# Substitutions in a minibinder against a cyanobacterial AIG2-like protein

A phenylalanine on a target helix marked the binding site, which also held a cluster of acidic residues and several tyrosines. The target was a gamma-glutamylcyclotransferase AIG2-like domain-containing protein from Cyanophyceae, and the binder was a 72-residue design with two helices.

Target sequence: MEVFVYGTLKPKESNYSAYCAGKVINSKTVYTRGHLYHLTALGYPGLTEGEGWVKGILLTFNADYDLGLLDGLEDYQPGRDAEENEYQRRRIPIYNLERELIGEAWGYMMTPAKIAFHGGIWLPSGWWTSSDRE

Starting binder: QSPQEIRAEHARQRIPLQAIQRPLFRELRALDKRLEANRGKENSPEGIALKRAMAVVAAKAAVVGKKLRALR

Folding the sequences together gives this model.
Amino acid sequence: MEVFVYGTLKPKESNYSAYCAGKVINSKTVYTRGHLYHLTALGYPGLTEGEGWVKGILLTFNADYDLGLLDGLEDYQPGRDAEENEYQRRRIPIYNLERELIGEAWGYMMTPAKIAFHGGIWLPSGWWTSSDRE
Amino acid sequence: QSPQEIRAEHARQRIPLQAIQRPLFRELRALDKRLEANRGKENSPEGIALKRAMAVVAAKAAVVGKKLRALR
């Protein structure tokens, strides 16, 4: 199972140890399409649909990994109205560093309305780190 | 304390905060729709009242958001 991570779940970020370490069998830097924001009110990022390039880490988990752990962190519940979830889990396209399509993975996305409610600042680099936001 | 124990404690603490935040965002969405229906009348008494109501709800959501930041 593969998940594209772009925020606190990245290997050098705060949630990797508790949610990912010891469960990841492969990781690599990849792209997806969209726009990346820093959410000033929350202190972590959000990803919207769009035609930009967003860099992140593709994590490959053990087959028995419980994706419900990530869903809980992201306040996503299957069957709940998408407007009620903080993030929506979706299949998103994955591109290599040459920007060639190589597959799909799970990703946690936000609506533009939620970005606005959280005071989102667009990140033109397409790369988020907590250390750059202090 | 292990990373897994911290995760479990944070998950328990997030649940009631997320339950508070969801209706606040629902209310913000409803107020935003009413403000959109008043396009061109933003300085009317209703437009001003809607903006004030949104500011109050946004302030409440920000308090909850700060608490959630520490648990994520």

All structures and binding changes were predicted by computation, and none was confirmed by measurement. Each binder mutant was built on and compared with the template, the best design up to that point.

## 1. L28I

L28I yielded a looser predicted binder and was not kept. In the template, L28 on helix 1 lay against target F117, but the mutant could not be placed reliably. Isoleucine branches next to the backbone, which may limit its reach toward the ring and suits a helix less well.

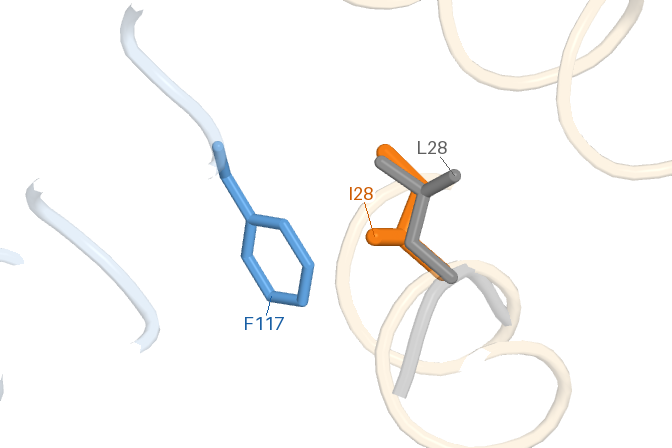
L28I overlaid on the template pose beside target F117, with the old side chain gray, the new one orange and target residues blue. These views use one predicted model apiece and draw its polar contacts as dashes; a bond that most other predictions lack is treated as absent in the text.

## 2. R22L

Predicted binding decreased with R22L, so the template stood. R22, on helix 1, had formed a salt bridge with target D75 and touched target E84 and the like-charged R80. No dependable pose emerged for the mutant, and a hydrophobic leucine may be a poor match for so charged a patch.

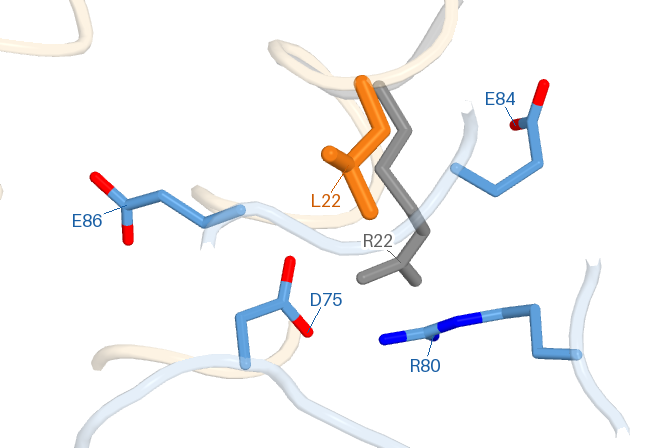
R22L overlaid on the template pose near target D75, R80, E84 and E86.

## 3. P3I, R14P and R69P

Modeled together, P3I, R14P and R69P appeared to impair binding and were dropped. On helix 1, P3 had touched target S17 and A18, and R14 had hydrogen-bonded to target Y19. On helix 2, R69 had rested on target L42 and G43. The mutant's placement was uncertain. Proline lacks a backbone amide hydrogen and may have disrupted the helices, although no substitution was isolated.

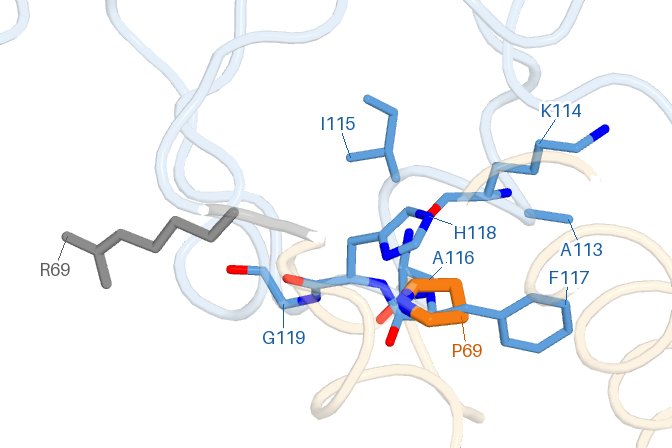
R69P overlaid on the template pose, with target residues A113 through G119.

## 4. Q4S, Q21M and K33R

Relative to the template, Q4S, Q21M and K33R were predicted to favor complex formation, and all three helix 1 substitutions were carried forward. Position 4 lost a marginal contact with target S17 and A18, and M21, like Q21, only grazed target H118. K33 had lacked a steady partner, whereas R33 formed a salt bridge with target E83. Elsewhere, binder A61 gained contact with target F117. The new charge pair may have helped, but the individual contributions were not separated.

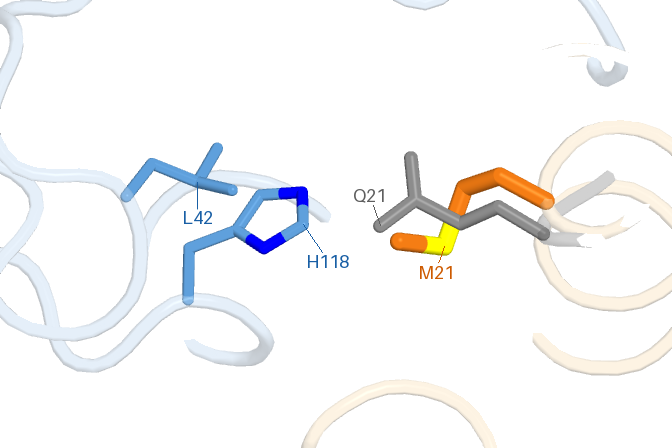
Q21M beside target L42 and H118.

## 5. A61M

A61M was predicted to weaken binding greatly and was rejected. The methyl group of A61, on helix 2, had sat against target F117. With no reliable pose for the mutant, the contacts did not explain why methionine fared so badly.

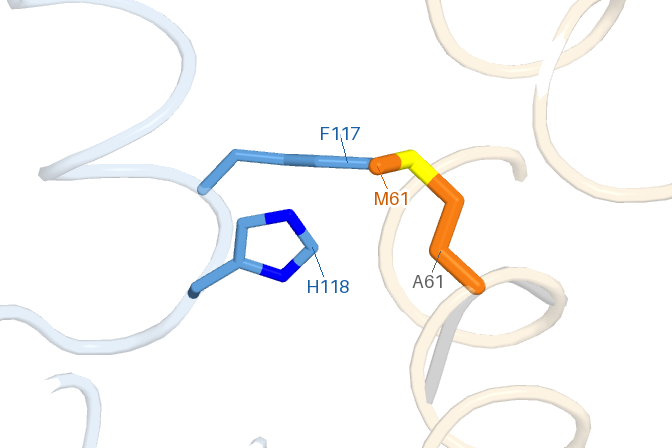
A61M overlaid on the template pose near target F117 and H118.

## 6. R14K, Q18F and R22G

The model estimated that R14K, Q18F and R22G sharply diminished binding, and none was retained. The original helix 1 residues had all made polar contacts: R14 with target Y19, Q18 with the backbone of target G72, and R22 with target D75. The mutant had no well-defined pose. Loss of those contacts, or a helix loosened by glycine, could have been responsible.

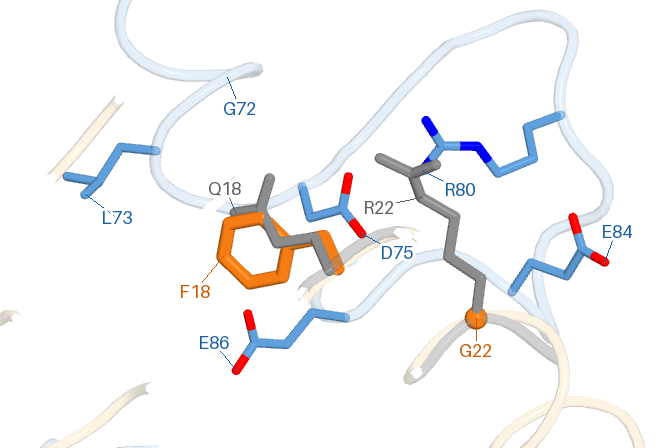
Q18F and R22G overlaid on the template pose near target G72, D75, R80 and E84.

## 7. Q18M

Q18M gave a looser predicted binder and was set aside. Methionine touched target D75 and E86 but could not donate glutamine's hydrogen bond to the backbone of target G72. Binder R14 gained polar contacts with target Y44 and E86, while binder R26 lost a salt bridge with target D81. A polar amide probably suited the acidic surroundings better.

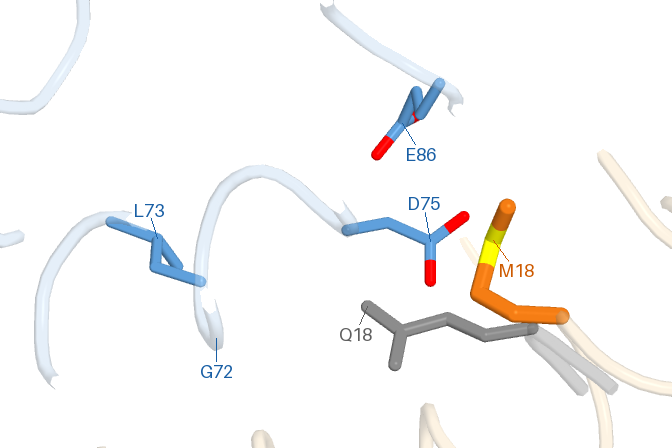
Q18M among target G72, L73, D75 and E86.

## 8. R33N

The computed change for R33N was a large decrease in binding, so arginine stayed. R33 had paired with target E83. The mutant could not be positioned with confidence, but a short, neutral asparagine would presumably offer neither the reach nor the charge to attract that carboxylate.

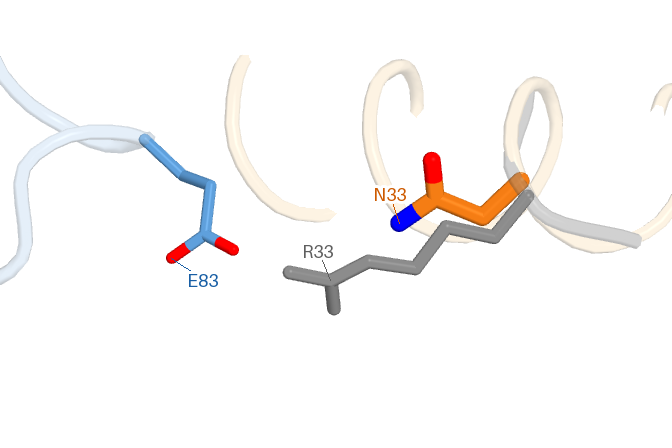
R33N overlaid on the template pose beside target E83.

## 9. R72K

When modeled, R72K appeared to impair binding severely and was discarded. R72, in the binder's C-terminal loop, had hydrogen-bonded to target T8, lain against target Y44 and L73, and formed a salt bridge with target E74. No trustworthy pose was obtained with lysine. Because charge was preserved, the result suggested a need for arginine's flat guanidinium group, which can donate hydrogen bonds in several directions.

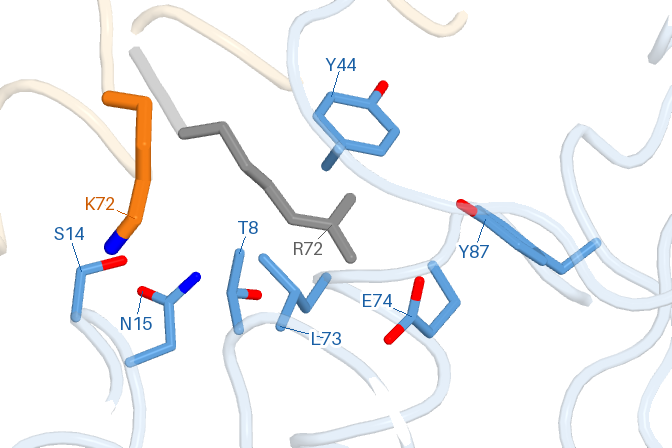
R72K overlaid on the template pose among target T8, Y44, L73 and E74.

## 10. R69G

Compared with the template, R69G was predicted to favor complex formation strongly and was carried forward. R69 had hydrogen-bonded to the backbone of target T40 and leaned on target L42 and G43, whereas glycine only brushed target L42, Y44 and R133. Contacts also shifted along helix 1: binder M21 reached target F117, and binder Q18 exchanged its hydrogen bond to target G72 for one to target E86. Removing a bulky side chain from helix 2 may have let the whole binder seat better.

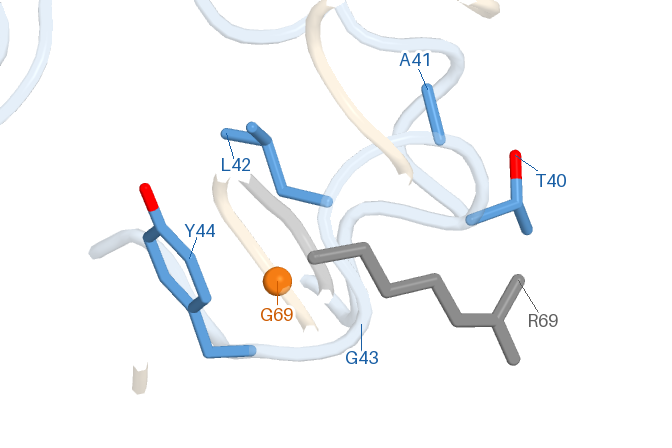
R69G beside target residues T40 through Y44.

## 11. P3A, R22E and L28R

P3A, R22E and L28R were predicted to leave binding about unchanged, and the template was retained. A3 still touched target A18, and the long R28 side chain still met target F117. E22 lost the salt bridge with target D75 and sat near the like-charged target E84, while binder L24 gained contact with target F117. Gains and losses may have offset each other, and the D75 bridge seemed dispensable in this combination.

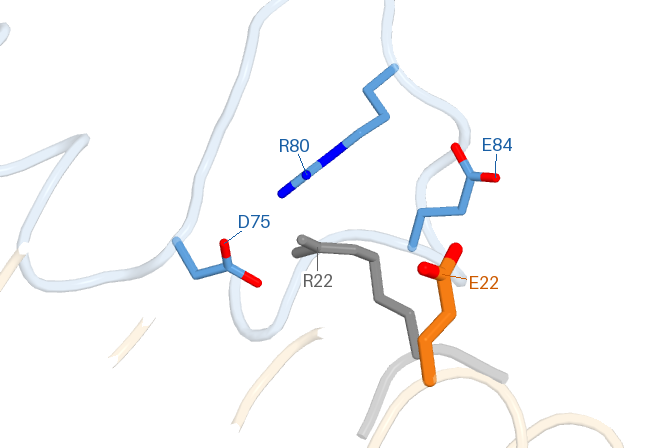
R22E near target D75, R80 and E84.

## 12. M21Q

By the model's estimate, the reversion M21Q greatly diminished binding, so methionine remained. M21 had packed against target F117 and H118, whereas glutamine made only glancing contact with target L42 and H118. This mutant isolated one substitution from mutant 4 and suggested that, in this template, the two target rings favored a flexible, nonpolar partner.

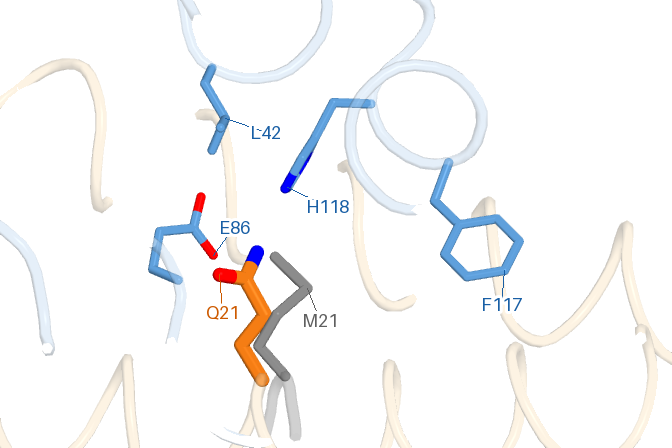
M21Q near target L42, E86, F117 and H118.

## 13. L28W

L28W yielded a tighter predicted binder, which became the template. Leucine had contacted target F117, and tryptophan extended that contact to target A113 and A116. The broad indole ring probably covered more of this target helix. Binder R33 also regained its salt bridge with target E83.

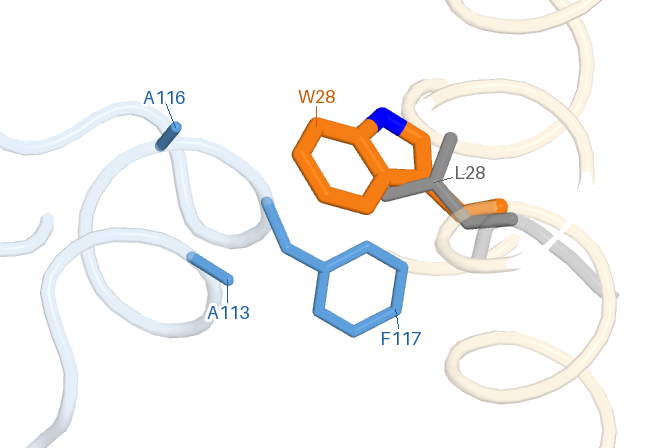
L28W beside target A113, A116 and F117.

## 14. P45A

No appreciable change in binding was computed for P45A, and it was not adopted. Neither proline nor alanine at this helix 2 position made steady contact with the target, consistent with a location outside the interface.

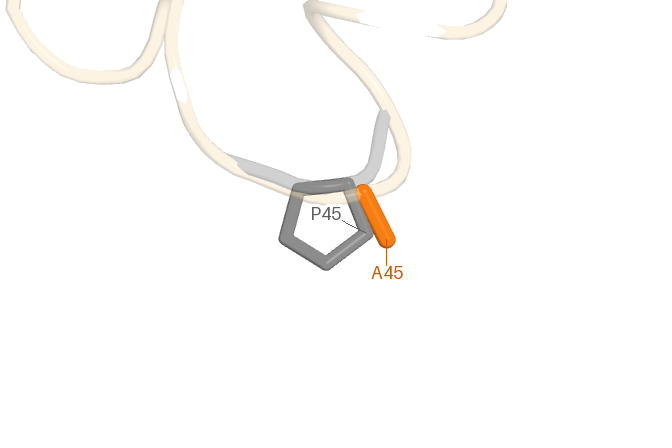
P45A, with no target residue close enough to be drawn.

## 15. R7E, R14E and R22A

In the model, R7E, R14E and R22A appeared to impair binding and were not kept. On helix 1, E7 gained a salt bridge with target K23 but lost arginine's hydrogen bond to the backbone of target A18. E14 lost the hydrogen bond to target Y19 and faced target D75 and E86, while A22 could not pair with target D75. Making this face more negative probably suited the acidic site poorly, although no single substitution could be blamed.

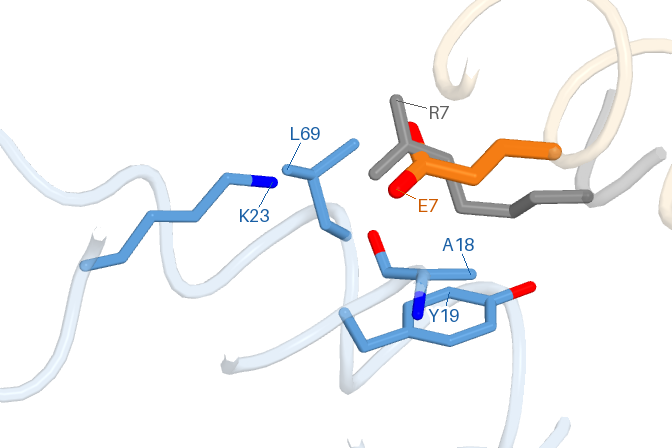
R7E near target A18, Y19, K23 and L69.

## 16. A61E

Relative to the template, A61E left predicted complex formation essentially unaffected and was not adopted. Glutamate kept the contact with target F117 and hydrogen-bonded to target H118, while binder W28 lost contact with target A113. These changes may have balanced. Tolerance of glutamate suggested that size alone did not explain the A61M result.

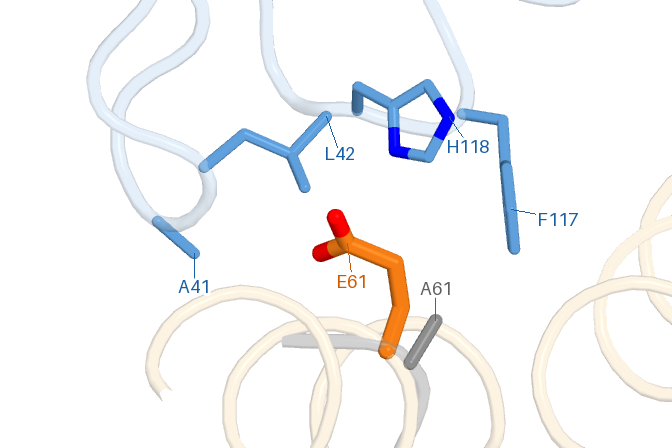
A61E near target A41, L42, F117 and H118.

## The final design and the target's preferences

Mutant 13 ranked best overall. It carried Q4S, Q21M, L28W, K33R and R69G, and was predicted to bind far better than the starting design, with a confidently modeled interface.

Final binder: QSPSEIRAEHARQRIPLQAIMRPLFREWRALDRRLEANRGKENSPEGIALKRAMAVVAAKAAVVGKKLGALR

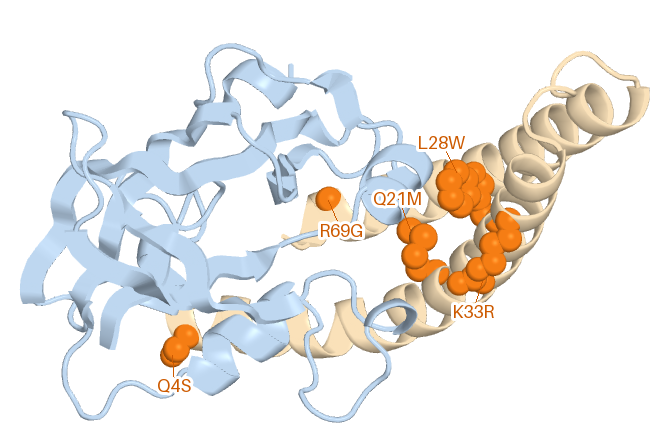
The final complex, with the target pale blue, the binder pale orange and side chains that differ from the start as orange spheres.

The predictions favored nonpolar coverage of target F117 and its helix by binder M21, F25 and W28, with A61 alongside. Toward the acidic residues, they favored a polar glutamine at binder position 18 and arginine at 33 and 72, facing target E83 and E74 respectively. Binder R22, R26 and R29 supplied further salt bridges, and binder R7 and R14 engaged target A18 and Y19. At binder position 69, glycine was strongly preferred to arginine.

Within the binder, the predictions argued against methionine at 18 or 61, glutamine at 21, leucine at 22, isoleucine at 28, asparagine at 33 and lysine at 72. Combined mutants also suggested avoiding new prolines inside the helices and the removal of several helix 1 arginines at once.